Nanobody design against a Nocardioides glutaredoxin

The target was glutaredoxin 2 from an unclassified Nocardioides. Its site comprised one face of a helix, the neighboring strands and adjoining loops.

Target sequence: MPLIPPVHHSAGTPATGSQPAAAMRVTVVESEACHFCEDALAALSGFAQDHEFALDVVDIRSQTGQALVQRHRPSLTPLVLVDGEFFSQGRLPRRKFAKLLTARGLDG

Starting nanobody (VHH): QVQLQESGGGLVQAGGSLRLSCAASGSIDRNTLMGWYRQAPGKQRELVAVILAGYTRYADSVKGRFTISRDNAKNTVYLQMDSLRPEDTAVYYCNALVLTYTRGNYWGQGTQVTVSS

Predicted complex (target, then binder):
Amino acid sequence: MPLIPPVHHSAGTPATGSQPAAAMRVTVVESEACHFCEDALAALSGFAQDHEFALDVVDIRSQTGQALVQRHRPSLTPLVLVDGEFFSQGRLPRRKFAKLLTARGLDG
Amino acid sequence: QVQLQESGGGLVQAGGSLRLSCAASGSIDRNTLMGWYRQAPGKQRELVAVILAGYTRYADSVKGRFTISRDNAKNTVYLQMDSLRPEDTAVYYCNALVLTYTRGNYWGQGTQVTVSS
Repeated sequence: MPLIPPVHHSAGTPATGSQPAAAMRVTVVESEACHFCEDALAALSGFAQDHEFALDVVDIRSQTGQALVQRHRPSLTPLVLVDGEFFSQGRLPRRKFAKLLTARGLDG
Repeated sequence: QVQLQESGGGLVQAGGSLRLSCAASGSIDRNTLMGWYRQAPGKQRELVAVILAGYTRYADSVKGRFTISRDNAKNTVYLQMDSLRPEDTAVYYCNALVLTYTRGNYWGQGTQVTVSS
């Protein structure tokens, strides 16, 4: 599941076909032996069963994971991004995430 | 397209064990949310266990007795069911939720598990 451009088109160009800019994308940068990562992924998998968002799980040691850590400089894992922007680190704030789903019209 | 085929169901005495297998064909990866669900006669389908990128979650009624696992080389998800009870009697379904922005939700045909007293 690549970033915005390869599966898709820029937001300002409503091309024919797909509408990937409408889909919320959650990225989780995780490490081994990480209790907060287990908690976050359990919560997100539950949300994903009831709400339509994409979920990418990225190993912190991968090239992509390292690039994200360098950009966002988290002090805790997991690092959670929504549409490429910082959302949380460490324990996933479930109420904040649920409010985000509602704000995006994804609570259905 | 993903096709899922369950196997390993059957009749077993209470206290016994069964291992269910779910062979997947098509495109799944470690970021696909795989799971087992079950439906008893006259009841709604309920979650049993899920696995995503090696992380697992279980329904409270099966914690400590059931174990979900995944063999990526064989493209197969397993459910080890120990200490079976008559209440575990149900049709067990494998599920794959491909979490891309175009989402794919795939179900197997189900395998019957019957636990007798």

All structures and outcomes here were computed, not measured. Numbering runs sequentially along each chain rather than by an antibody scheme. Every mutation was in the binder, and each design was built from and compared with the running best, initially the starting nanobody.

Design 1. Tyr55Trp scored below the starting nanobody. The CDR2 tyrosine had lain against target Glu30, Cys37, Glu38 and Leu41, hydrogen-bonding to Glu30 and the Ser31 backbone. Losing its hydroxyl may have mattered in this setting, but the tryptophan could not be placed reliably.

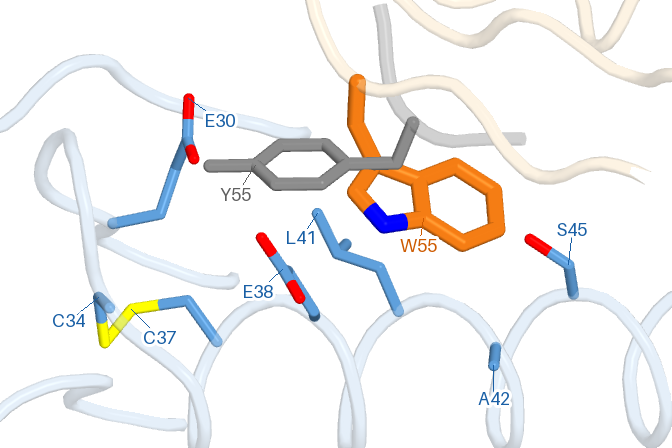
Tyr55Trp near target Glu30, Glu38 and Leu41, with the old side chain gray, the new one orange and target residues blue. Only one of the repeated predictions is pictured each time, with dashes for its possible hydrogen bonds; the text goes by what most predictions agree on, which may be fewer bonds.

Design 2. Arg30Ser + Val98Thr was strongly disfavored by the calculation. Arg30 in CDR1 had formed a salt bridge with target Glu30, whereas Val98 in CDR3 had no persistent partner. The lost charge is a plausible cause, although neither mutation was tested alone and the binding geometry was uncertain.

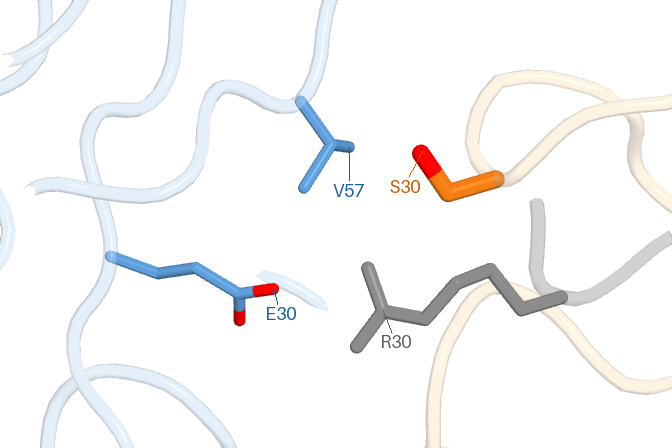
Arg30Ser beside target Glu30 and Val57.

Design 3. With Tyr55Asn + Leu97Val + Thr100Trp, predicted binding was greatly reduced. Smaller residues replaced the binder's aromatic ring at 55 and the CDR3 leucine against target Gln49, while a bulky one replaced a threonine that grazed target Ala54. No dependable arrangement emerged to separate these effects.

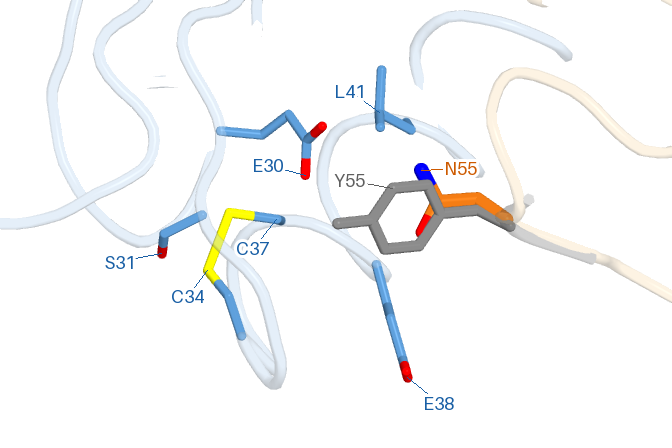
Tyr55Asn overlaid on the earlier pose, near target Glu30, Cys37 and Leu41.

Design 4. Leu33Arg was predicted to destabilize the complex. The CDR1 leucine had rested against Ser45 and Gln49 on the target helix. A long, charged side chain may fit poorly there, though its position was unresolved.

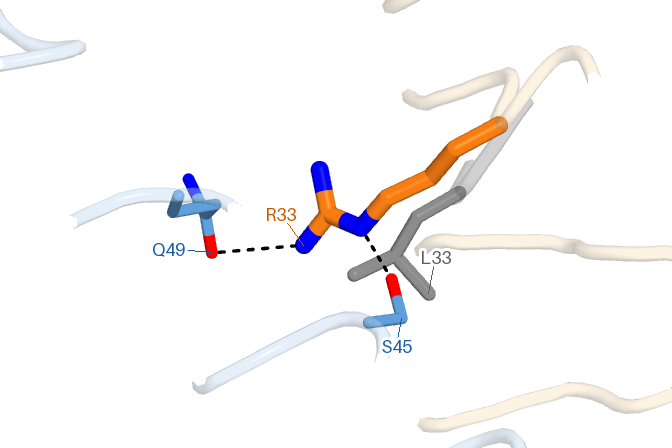
Leu33Arg with target Ser45 and Gln49.

Design 5. The calculation disfavored Tyr55Thr + Leu99Phe. Leu99 in CDR3 had packed against target Ala48 and Leu55, sharing a backbone hydrogen bond with the latter. Phenylalanine might crowd that pairing, and threonine would cover less helix than tyrosine, but the model was too uncertain to confirm either idea.

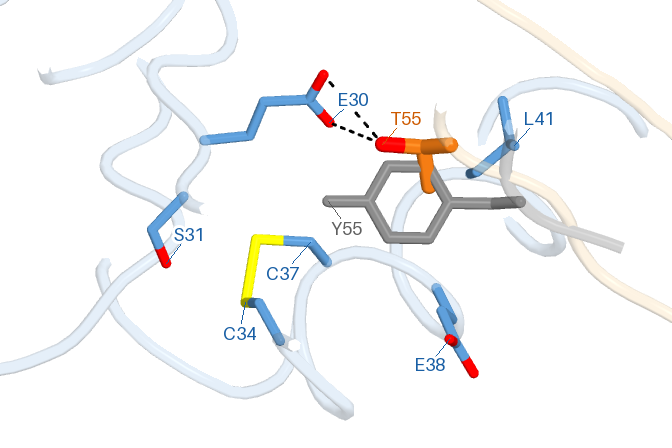
Tyr55Thr near target Glu30, Cys37 and Glu38.

Design 6. Tyr55Phe + Arg103His scored far below the running best. Arg103 in CDR3 had hydrogen-bonded to the target backbone at Ala48 and His51 and leaned on Glu52. Histidine has less reach and phenylalanine lacks a hydroxyl, so both loops may have lost polar contacts; neither was placed reliably.

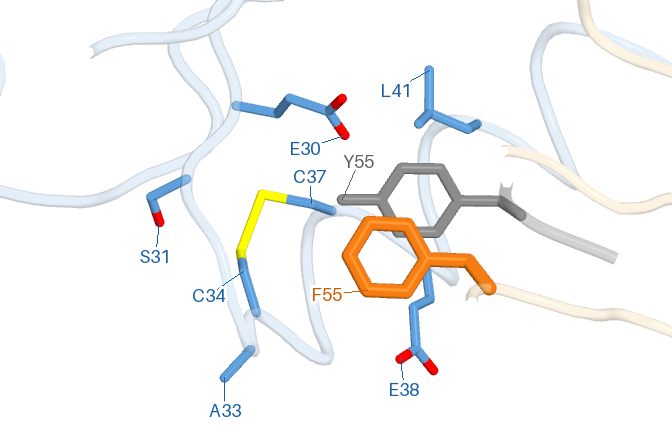
Tyr55Phe near target Glu30, Ser31 and Leu41.

Design 7. Leu33Phe + Tyr55Arg reduced predicted binding. Both original residues had lain along the target helix. Arginine could in principle pair with target Glu30 or Glu38, but no trustworthy complex supported this, and either mutation could have been responsible.

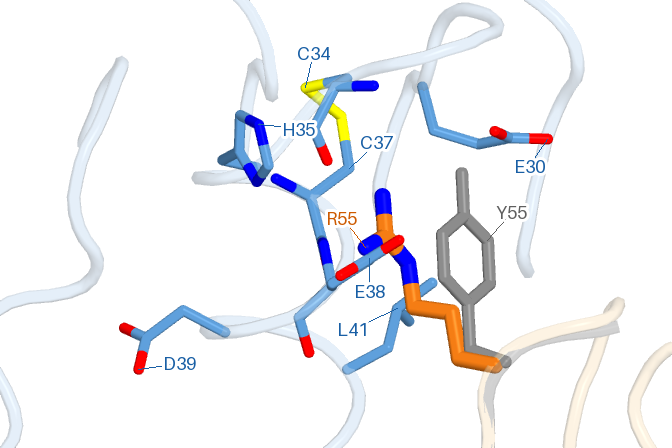
Tyr55Arg overlaid on the earlier pose, near target Glu30, Glu38 and Asp39.

Design 8. Gly104Ser scored above the starting nanobody and became the running best. This CDR3 position made no lasting target contact before or after, although the binder shifted. Serine may have restricted a flexible loop, but direct contacts did not explain the gain.

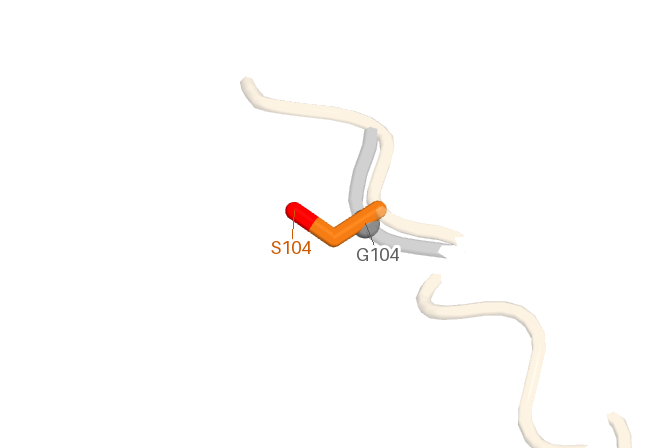
Gly104Ser, with no target residue close enough to draw.

Design 9. Leu52Gln was predicted to destabilize the complex severely. The CDR2 leucine had made a hydrophobic contact with Val57 on a target strand, and the variant had no well-defined binding mode. A polar amide probably suited this nonpolar patch poorly.

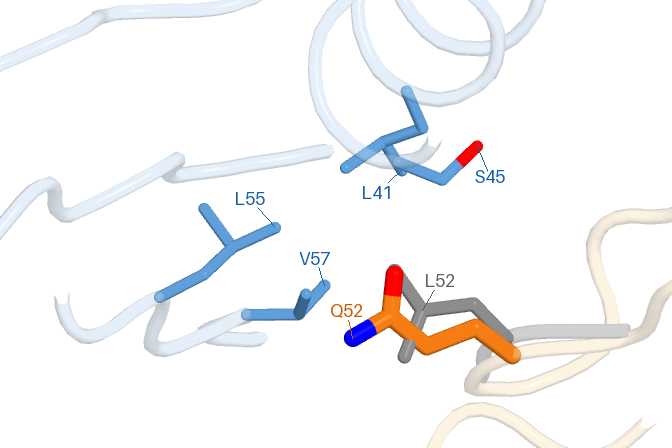
Leu52Gln overlaid on the earlier pose, among target Leu41, Leu55 and Val57.

Design 10. Tyr55Trp + Asn105Asp scored far below the running best. The pair removed the hydroxyl near target Glu30 and added negative charge at a CDR3 position without a regular partner. With the new geometry uncertain, the contacts did not account for so large a loss.

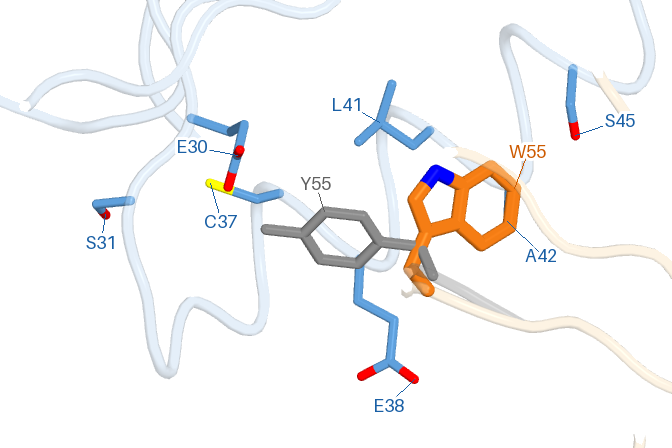
Tyr55Trp overlaid on the earlier pose, near target Glu30, Glu38 and Leu41.

Design 11. Asn31Ser + Tyr55Trp improved predicted binding, and both were carried forward. In CDR1, Ser31 kept the asparagine's packing against target Asp56 and its hydrogen bond to the Val57 backbone, adding a hydrogen bond to Asp56. Binder Trp55 gave up the tyrosine's hydrogen bonds and spread its larger ring along target Glu38, Leu41, Ala42 and Ser45. As the binder moved, its Leu52 reached target Leu41, while its Tyr37 and Tyr101 lost hydrogen bonds to target Gln49 and Arg25, respectively. Since tryptophan alone had been disfavored, its effect apparently depended on binder Ser31, Ser104 or both, or Ser31 outweighed its cost.

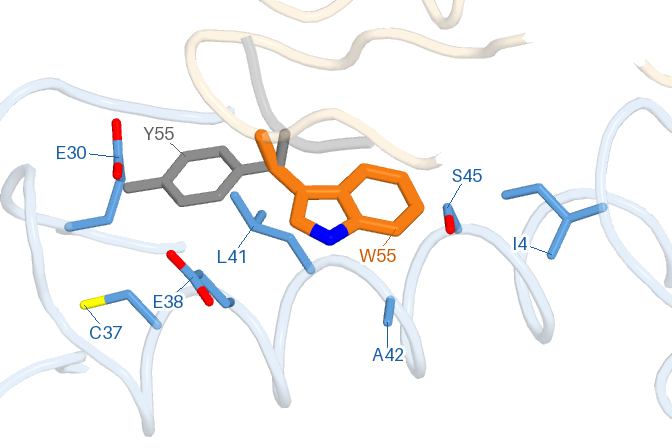
Tyr55Trp with target Glu38, Leu41, Ala42 and Ser45.

Design 12. Thr100Ile + Tyr101Met + Arg103Lys was heavily disfavored by the calculation. In CDR3, Thr100 had only brushed the target, but Tyr101 had covered target Ala23, Met24, Arg25 and Ala54, and Arg103 had bonded to the target backbone. Methionine lacks the flat ring and lysine the branched hydrogen-bonding group, so either loss may have mattered. The new contacts could not be established.

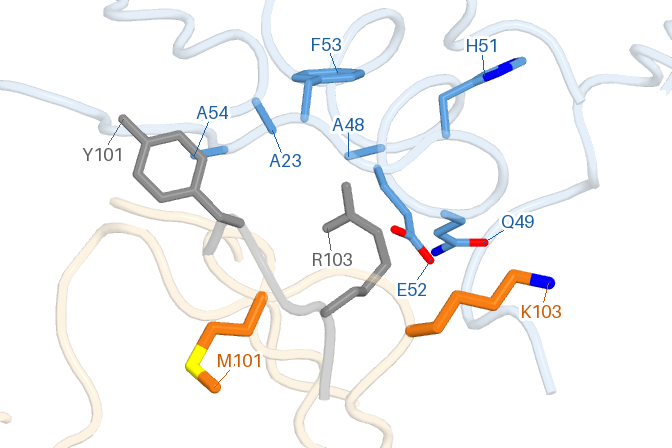
Arg103Lys and Tyr101Met overlaid on the earlier pose, near target Ala23, Ala48, His51 and Ala54.

Design 13. Ala53Gly + Gly54Ser was predicted to stabilize the complex and became the running best. In CDR2, position 53 loosened its contact with target Val57, while Ser54, replacing an unengaged glycine, hydrogen-bonded to target Glu30 through backbone and side chain. Binder Arg30 traded its hydrogen bond to the target Val57 backbone for packing against Val57 and Val58 and a salt bridge with Asp59. Binder Ser31 lost its hydrogen bond to target Asp56, and binder Leu99 its contact with target Ala48. Better pairing with the acidic residues plausibly outweighed these losses, though neither mutation was isolated.

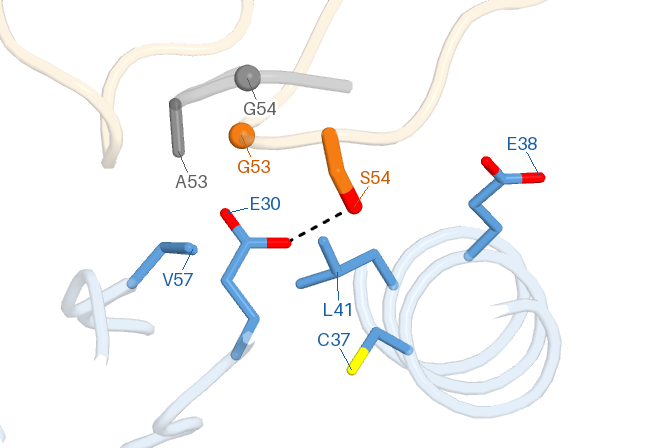
Ala53Gly and Gly54Ser near target Glu30, Leu41 and Val57.

Design 14. Asn105Asp left predicted binding essentially unchanged and was not kept. The asparagine had by now come to rest against target His8, whereas aspartate found no consistent partner. That contact probably contributed little.

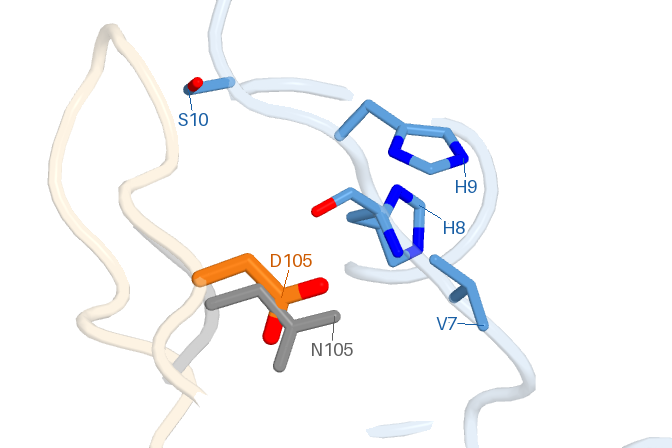
Asn105Asp with target Val7, His8 and His9.

Design 15. Leu33Ile + Leu97Ile + Asn105Asp was favored by the calculation and became the running best. Both binder leucines had only skimmed target Gln49. Afterward, Ile33 grazed target Ser45, and Ile97 and Asp105 had no sustained contacts. The binder shifted: its Leu52 met target Leu55, its Leu99 regained target Ala48, and its Tyr101 again hydrogen-bonded to target Arg25, while its Arg103 lost bonds to the target backbone at His51 and Phe53. Because Asn105Asp alone was neutral, one or both isoleucines probably contributed, perhaps by reseating the loops.

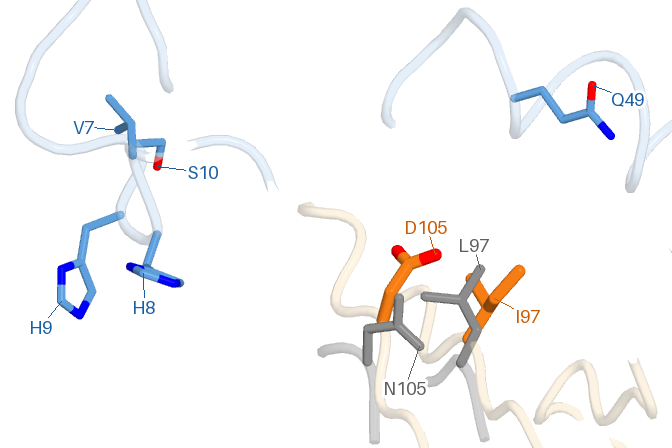
Asn105Asp and Leu97Ile with target His8 and Gln49.

Design 16. With Tyr101Lys + Arg103Ser, predicted binding was sharply reduced. Binder Tyr101 had covered target Ala23 through Arg25 and Ala54, whereas binder Arg103 retained only glancing contacts. Losing the ring is therefore the likelier cause, but the mutations came together and gave no reliable structure.

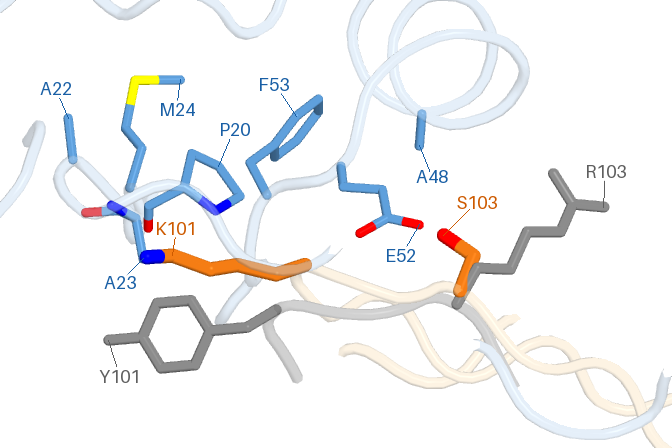
Tyr101Lys and Arg103Ser overlaid on the earlier pose, near target Ala23, Met24 and Glu52.

Design 15 was the overall best and scored far above the start, with a confidently predicted interface. It carried Asn31Ser + Leu33Ile + Ala53Gly + Gly54Ser + Tyr55Trp + Leu97Ile + Gly104Ser + Asn105Asp.

Final sequence: QVQLQESGGGLVQAGGSLRLSCAASGSIDRSTIMGWYRQAPGKQRELVAVILGSWTRYADSVKGRFTISRDNAKNTVYLQMDSLRPEDTAVYYCNAIVLTYTRSDYWGQGTQVTVSS

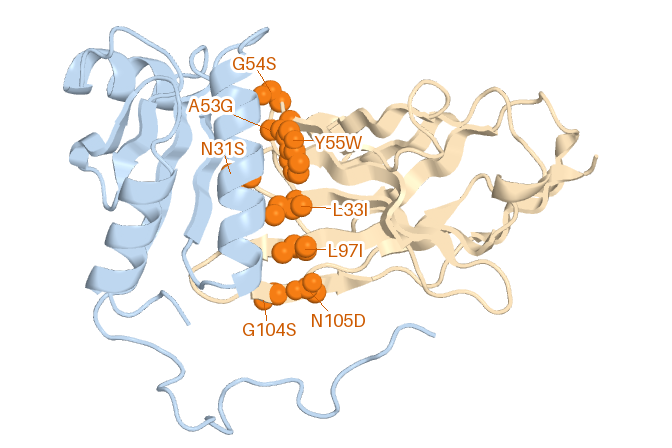
The final complex, with the target pale blue, the binder pale orange and side chains that differ from the start as orange spheres.

The predictions favored a hydrophobic center with polar partners around it. Binder Leu52 covered target Leu41, Leu55 and Val57, and binder Leu99 packed against target Ala48 and Leu55 while pairing with the strand backbone. Aromatic rings suited binder positions 55, along the helix, and 101, over target Ala23 through Arg25. The target's acidic residues were met by positive charge or small hydroxyl side chains: binder Arg30 bridged target Glu30 and Asp59, binder Ser54 bonded to target Glu30, and binder Ser31 sat against target Asp56 while bonding to the Val57 backbone.

On the binder, the calculations argued against a polar residue at 52 and arginine at 33. They also disfavored every combination that removed Arg30, Leu99, Tyr101, Arg103 or the ring at 55, although those losses were never isolated. Modest changes at peripheral positions 33, 97 and 104 appeared in favored designs, while tryptophan at 55 was favored only alongside Ser31 and Ser104.